Designing a nanobody against holo-[acyl-carrier-protein] synthase

A tyrosine on a strand of the target, with nanobody side chains resting against its ring, was the landmark of this binding site. The target was holo-[acyl-carrier-protein] synthase from Enterococcus faecalis, and the binder was a nanobody of 125 residues. All structures and outcomes described here came from computational prediction, and none from experiment.

Target sequence: MIKGIGIDAVELSRIKPIVEKQGSFIQRVLTPNELTLFEKLSTKRQIEFLAGRFACKEAFSKAWGTGIGKVGLQDIEVLTEKTGAPYVANSPHNGKVFVSITHTETMAIAQIVLESE

Starting nanobody: EVQLLESGGGLVQPGGSLRLSCAASGRTSNMRVTGWFRQAPGKGREFVATIQVESGGTYYGDSVKGRFTISRDNSKNTAYLQMNSLRAEDTAVYYCAAVVVLGNTGLVVAVKRYWGQGTQVTVSS

Predicted structure:
């Protein structure tokens, strides 16, 4: 049974100056393991990565129903499969978690589906 | 399916050390992250530490950073938690956890977290 669905979109133009100035938002959104992945990327890829991870964590919050047991950005960890596909490595949800992240030239879009146990 | 079996819990004096083990069996090829959570009486389950199966990347909860070390022997599918400088506040049931990829279409990845049965750690003089 589907417990929740969330989608979010993040404009790359919003993220670009944060990455270029190495702003504190980066460490606020990304876990240490995510930051390790981020640091290996070119600047263009870093913008897409941060936008995608932020969109994903926002989508998770929407699917989770943030009015019950608020979820912080550090409570969700999204790592990368060898294929390049993202997966949710840590979250407060114990059932199945489905994730997809995509980019256009202007935005990152993430969708989360939470399935009950 | 993945089964997780914790061992190494027990009674220890403050300042002492214990080493927990979590042996994974079953369909472990899709396991990506293993780690430890703990639950003290009357409290919720608290994050302790994780380790990535392939890269070895680690992450620690603030309350244990500097005192606990997570490691993994990939040949044995076993994660270890070395707990040093133990305090009464570390008393809890410690649960092993593993995140397993259930499906990957190239576009969508599905995961589930599996839990062990827990092992009791008691820090008491």
């Amino acid at each position: 049974m589907i417990k929740g669905i969330g989608i979010d979109a993040v404009e790359l133009s919003r993220i670009k100056p944060i990455v270029e100035k190495q702003g504190s938002f980066i460490q606020r959104v990304l876990t240490p393991n995510e930051l390790t992945l981020f640091e290996k990327l070119s600047t263009k890829r870093q913008i897409e990565f941060l936008a995608g991870r932020f969109a994903c964590k926002e989508a998770f919050s929407k699917a989770w129903g943030t009015g019950i047991g608020k979820v912080g950005l550090q409570d969700i960890e999204v790592l990368t499969e060898k294929t390049g596909a993202p997966y949710v490595a840590n979250s407060p949800h114990n059932g199945k978690v489905f994730v997809s992240i995509t980019h256009t030239e202007t935005m990152a879009i993430a969708q989360i589906v939470l399935e009950s146990e | 399916e993945v089964q997780l079996l914790e061992s190494g819990g027990g009674l220890v004096q403050p300042g002492g050390s214990l080493r927990l083990s979590c042996a994974a069996s079953g369909r472990t090829s899709n396991m990506r992250v293993t780690g430890w959570f703990r639950q003290a009486p009357g409290k919720g389950r608290e994050f302790v530490a994780t380790i990535q199966v392939e890269s070895g990347g680690t992450y620690y909860g603030d309350s244990v950073k500097g005192r606990f070390t997570i490691s993994r022997d990939n040949s044995k599918n076993t994660a270890y938690l070395q707990m040093n400088s133990l305090r009464a506040e570390d008393t809890a049931v410690y649960y092993c956890a593993a995140v397993v990829v259930l499906g990957n279409t190239g576009l969508v990845v599905a995961v589930k977290r599996y839990w062990g049965q827990g092992t009791q750690v008691t820090v008491s003089s």

Residues were numbered sequentially along each chain, without an antibody numbering scheme. In the starting model, the binder's CDR3 loop ran along the target strand carrying Val97 to Ser100, making backbone hydrogen bonds to it, and also covered the landmark, Tyr87. CDR1 reached the target's Glu81 and Tyr87, while CDR2 met its Pro32, Asn33, Leu79 and Lys82. Each variant was built from, and compared with, the best design so far, called the working design.

1. Y59E, in CDR2, was predicted to bind much more weakly than the starting design. The binder's Tyr59 had packed against Pro32, in a target helix, and with glutamate there the model found no reliable placement for the nanobody. The edit removed a ring suited to lying against proline and put a negative charge near the target's Glu77, either of which may have hurt.

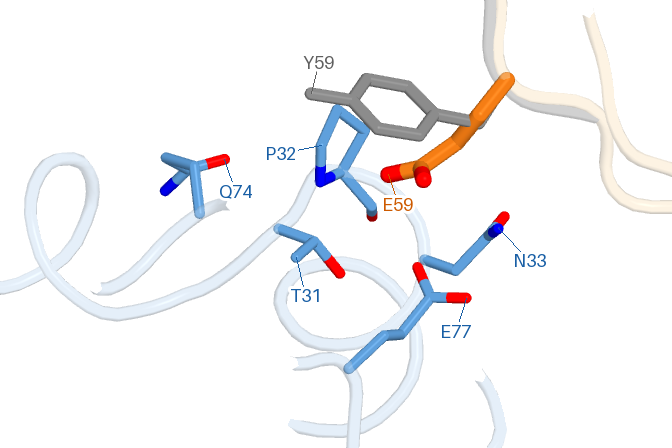
Y59E is shown on the earlier design's pose near target Pro32, Gln74 and Glu77, with the old side chain gray, the new one orange and target residues blue. The close-ups each come from a single predicted structure, whose polar contacts are dashed; the description keeps to bonds found in a majority of the models.

2. With Y59L at the same position, the nanobody was again expected to be a much weaker binder, and its position on the target was uncertain. Leucine is uncharged and hydrophobic, but lacks the reach, flat face and hydroxyl of tyrosine. Nonpolar contact with the target's Pro32 was apparently not all this position required, and Tyr59 stayed.

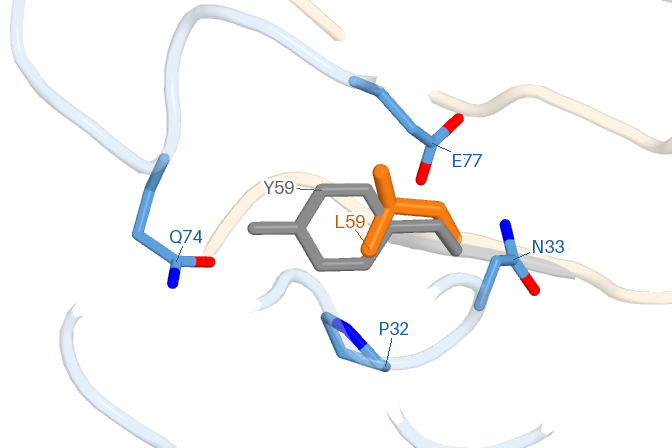
Y59L is overlaid on the earlier design's pose beside target Pro32, Asn33, Gln74 and Glu77.

3. The pair G57E, in CDR2, and L102F, in CDR3, was predicted to bind far more weakly. The binder's Gly57 had only grazed the target's Asn33, and its Leu102 had rested on the target's Lys96. No dependable complex emerged. Losing glycine's backbone freedom or crowding the lysine with a ring could each have been responsible, and neither edit was kept.

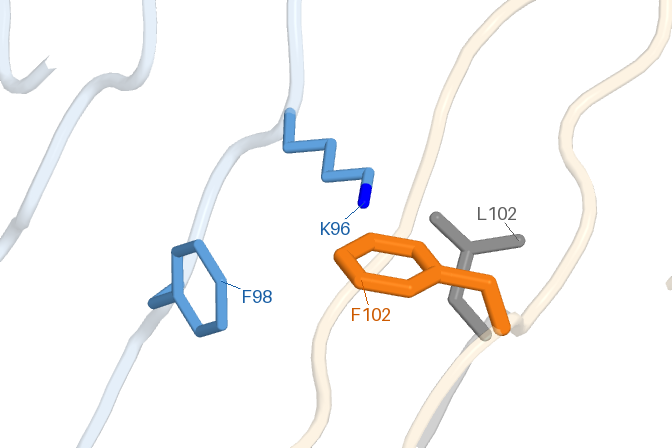
L102F is shown with target Lys96 and Phe98.

4. Two CDR3 edits, N104D and V109T, gave a variant predicted to bind more tightly. The binder's Asn104 had merely brushed the target's Glu81, Thr83 and Ala85, whereas Asp104 hydrogen-bonded to Thr83 in the target loop. Threonine has nearly the shape of valine, and the binder's Thr109 preserved the packing on target Pro86 and Tyr87 and the backbone bond to target Val99. It gave up packing on Ala85 but added a hydrogen bond to the Pro86 backbone. The binder's Val101 also settled against Tyr87. The new polar contacts plausibly explained the gain, though neither edit could be credited alone. This variant became the working design.

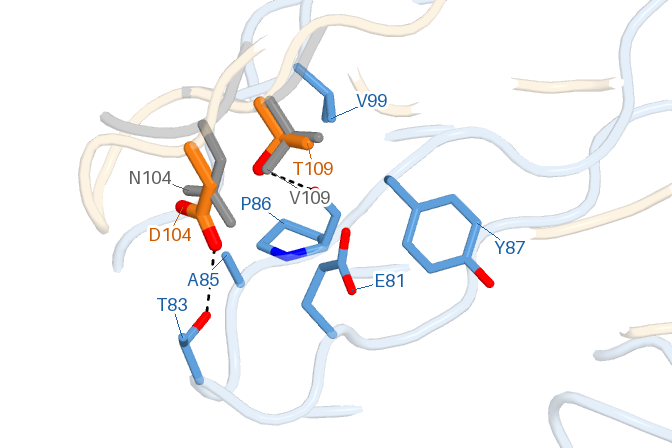
V109T and N104D are shown among target Glu81, Thr83, Ala85, Pro86, Tyr87 and Val99.

5. T50V, in CDR2, was expected to make a much weaker binder. The binder's Thr50 had lain just within reach of the target's Glu77 and Asn90, and valine retained only the faint touch on Glu77. These contacts did not explain so large a loss. The hydroxyl may have suited its polar surroundings or supported the nanobody's own structure, and it was retained.

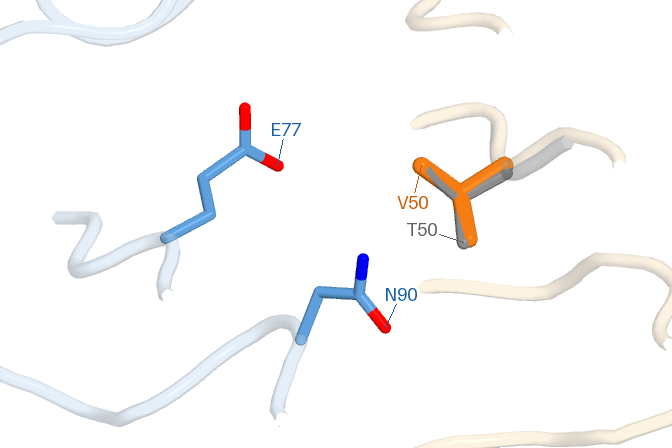
T50V is shown near target Glu77 and Asn90.

6. Binding was predicted to be far weaker when L102M and V111L were combined in CDR3, so both were dropped. Beforehand, the binder's Leu102 had packed on target Lys96, while its Val111 had packed on target Tyr87, Val88 and Val97 and shared a backbone hydrogen bond with Val97. Afterwards the model could not place the nanobody with confidence. Valine favors an extended strand, and the longer leucine may have fitted poorly, but the methionine could also have contributed.

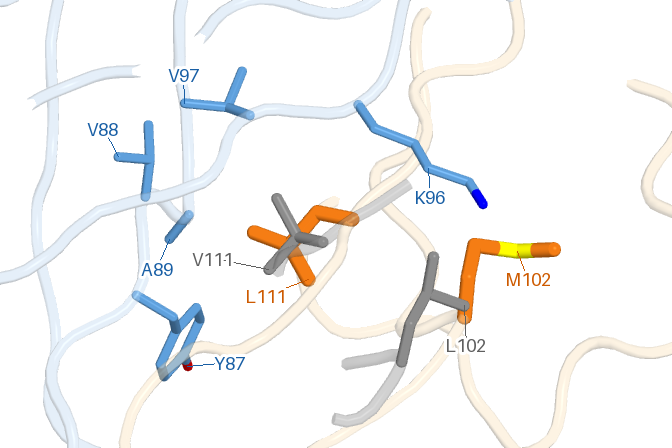
V111L and L102M are shown with target Tyr87, Val88, Ala89, Lys96 and Val97.

7. E54D, in CDR2, left predicted binding about the same. The binder's Glu54 had formed a salt bridge with the target's Lys82, which aspartate, one carbon shorter, hardly reached. This bridge to a loop lysine therefore seemed to contribute little, as is common for charge pairs open to water. The working design kept Glu54.

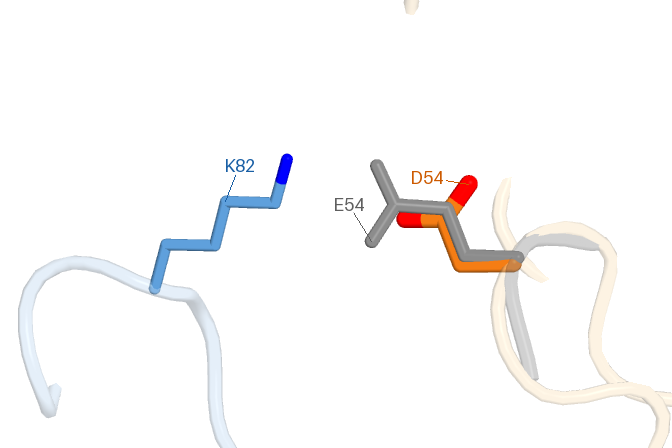
E54D is shown beside target Lys82.

8. The CDR3 variant V101N was predicted to bind more weakly and was set aside. The binder's Val101 had packed on target Glu81 and Tyr87. Asparagine hydrogen-bonded to Glu81 but lost that packing, and the bond from binder Asp104 to target Thr83 disappeared too. One new hydrogen bond apparently did not repay the loss of nonpolar cover on the ring and the disturbance further along the loop.

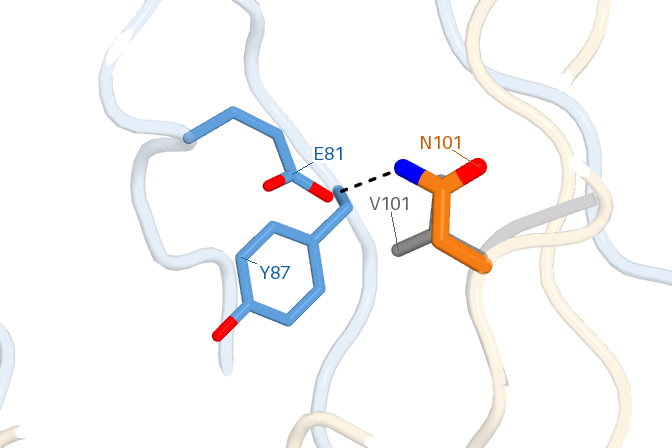
V101N is shown with target Glu81 and Tyr87.

9. Together, K112R and R113P near the end of CDR3 were expected to give a far weaker binder. The binder's Lys112 had lain against target Lys96, and its Arg113 had hydrogen-bonded to the backbone of target Ser91. The variant had no trustworthy bound pose and was discarded. Proline cannot donate a hydrogen bond and restricts the backbone, which made it the likelier cause, although the two edits were not separated.

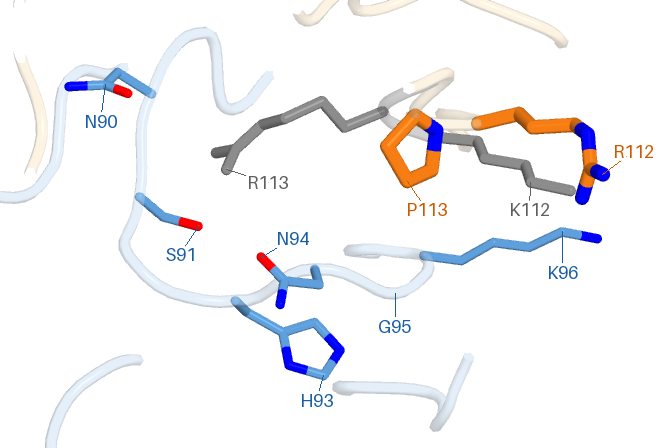
R113P and K112R are overlaid on the earlier design's pose along target Asn90, Ser91 and His93 to Lys96.

10. Y59R, in CDR2, was predicted to bind about as tightly as the working design. By this stage the binder's Tyr59 packed on target Thr31 and Pro32 and hydrogen-bonded to Gln74, including its backbone. Arginine kept the Thr31 packing and the bond to the Gln74 backbone, and gained a salt bridge with target Glu77. It lost the other two contacts, while binder Phe47 and Thr58 lost their holds on target Asn90 and Asn33, respectively. Set beside the glutamate and leucine variants, this suggested that the position needed a long side chain able to donate a hydrogen bond. Tyr59 remained.

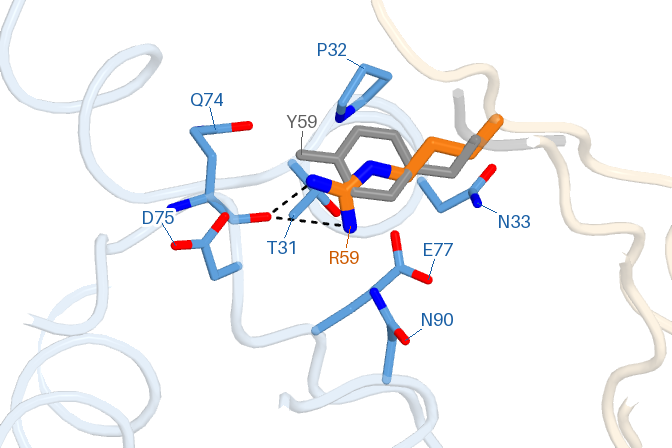
Y59R is shown among target Thr31, Pro32, Asn33, Gln74 and Glu77.

11. A much weaker binder was expected from R32M, in CDR1, combined with R113H, in CDR3. The binder's Arg32 had packed on target Glu81 and Tyr87 and formed a salt bridge with Glu81, while its Arg113 had bonded to the target's Ser91 backbone. Without them, no convincing binding position was found. Methionine cannot form a salt bridge and histidine lacks arginine's reach, so either loss might have mattered. Both arginines stayed.

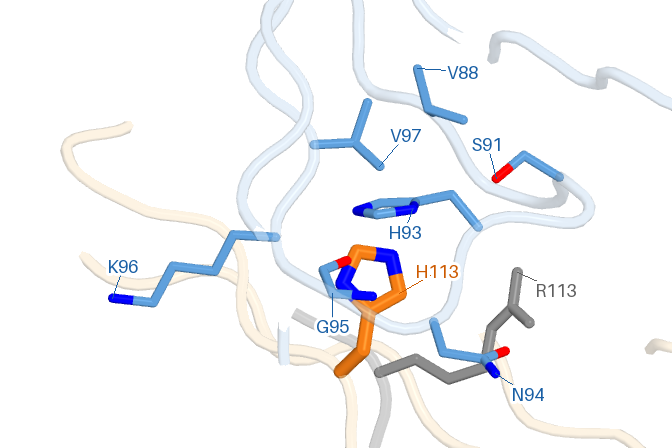
R113H is overlaid on the earlier design's pose near target Ser91, His93, Asn94 and Gly95.

12. T109V with A110P, both in CDR3, was predicted to bind much more weakly and was not adopted. The binder's Pro110 still packed on target Phe98, as alanine had. Its Val109, however, packed on target Glu81 and Tyr87 and lacked threonine's hydrogen bonds to the backbones of target Pro86 and Val99. Three further contacts went: binder Val101 with target Tyr87, binder Asp104 with target Thr83, and binder Leu107 with target Ser100. Because valine had supported the bond to target Val99 in the starting design, proline probably distorted the strand pairing, though it was not tested alone.

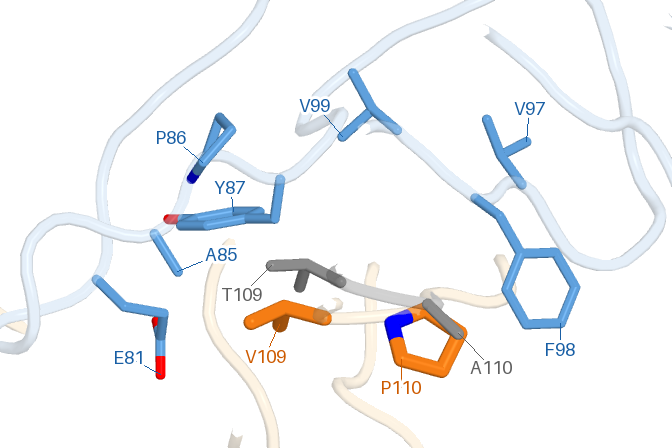
T109V and A110P are shown with target Glu81, Pro86, Tyr87, Phe98 and Val99.

13. The CDR1 edit R32K was expected to yield a weaker binder. Lysine preserved the salt bridge with target Glu81 and the packing on target Tyr87, but no longer packed against Glu81. Positive charge alone thus seemed insufficient, and arginine's broad, flat end group probably fitted these two residues better. Arg32 was kept.

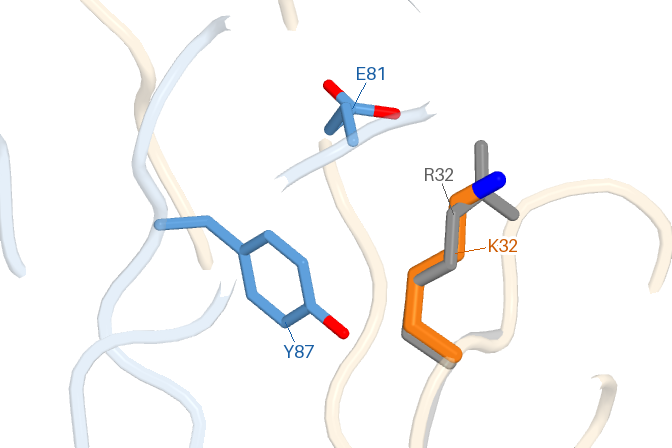
R32K is shown with target Glu81 and Tyr87.

14. With L102I in CDR3, predicted binding was essentially unchanged. Isoleucine packed on the target's Lys96 just as leucine had, suggesting that the hydrocarbon stem of the lysine accepted either branching pattern. The working design retained Leu102.

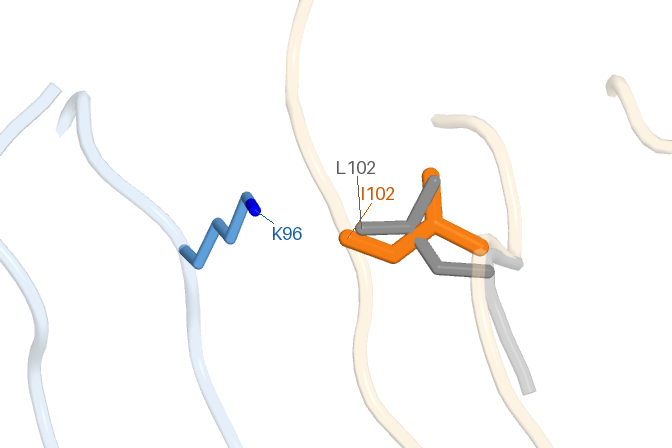
L102I is shown beside target Lys96.

15. K112D, in CDR3, was predicted to bind more tightly. The binder's Lys112 had packed against the target's Lys96, placing two positive charges close together. Aspartate kept the packing and added a salt bridge, so a likely repulsion became an attraction. As a lone edit it could be credited with the gain, and this variant became the working design.

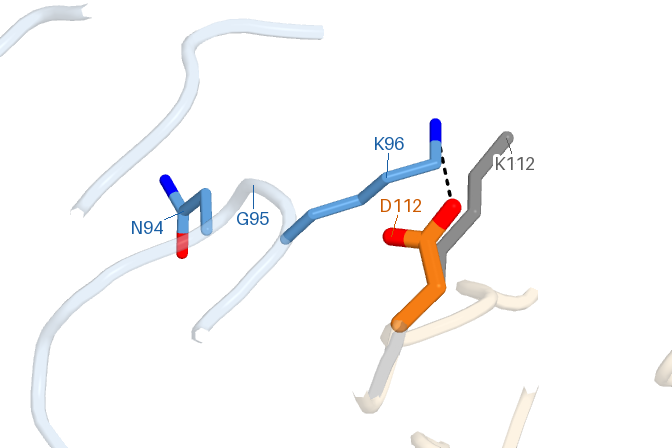
K112D is shown with target Asn94, Gly95 and Lys96.

16. G57D, in CDR2, and D104Y, in CDR3, together were expected to produce a weaker binder. Like glycine, the binder's Asp57 only skimmed target Asn33. Its Tyr104 made no stable contact with the target, whereas Asp104 had hydrogen-bonded to target Thr83. That lost bond was a plausible cause, but a cost from replacing glycine could not be excluded. Neither edit was carried forward.

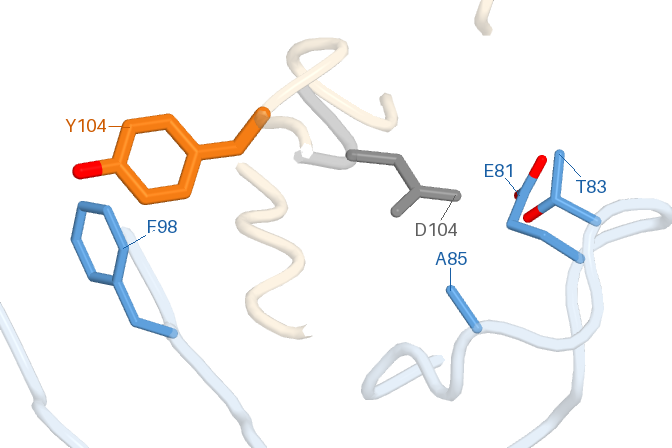
D104Y is shown near target Glu81, Thr83, Ala85 and Phe98.

The best design overall was variant 15, which carried N104D, V109T and K112D. It had a confidently modelled interface and was predicted to bind much more tightly than the starting nanobody.

Final nanobody: EVQLLESGGGLVQPGGSLRLSCAASGRTSNMRVTGWFRQAPGKGREFVATIQVESGGTYYGDSVKGRFTISRDNSKNTAYLQMNSLRAEDTAVYYCAAVVVLGDTGLVTAVDRYWGQGTQVTVSS

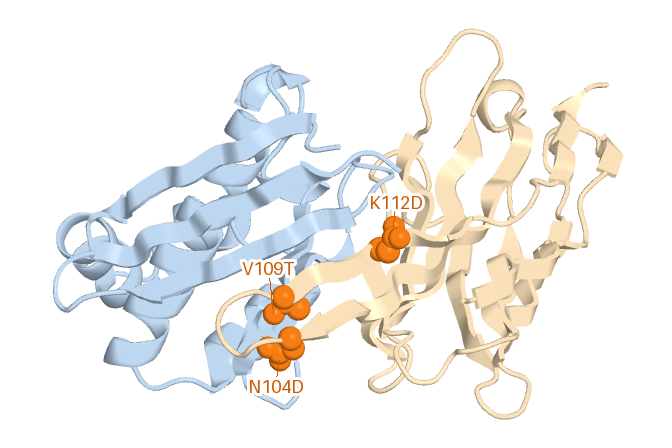
The whole final complex is shown with the target pale blue, the binder pale orange and the side chains that differ from the start as orange spheres.

For this target, the predictions favored an extended CDR3, with binder residues 107 to 111 lying along the target's Val97 to Ser100 and held by backbone hydrogen bonds. The target's Tyr87 was best covered by binder Val101, Thr109 and Val111, together with an Arg32 that also paired with target Glu81. The target's Lys96 favored an acidic side chain at binder position 112, with leucine or isoleucine at 102. Binder Asp104 and Thr109 were favored as a pair, supplying hydrogen bonds to target Thr83 and the Pro86 backbone. In CDR2, position 59 needed a long hydrogen-bond donor, tyrosine or arginine, and position 50 favored threonine, while the salt bridge from position 54 appeared dispensable.

The predictions argued against glutamate or leucine at binder position 59, valine at 50, asparagine at 101, and lysine at 32 or 112. With less certainty, since these edits were only tried in pairs, they also discouraged proline at 110, a larger side chain at 111, and replacing the binder's Gly57 or Arg113.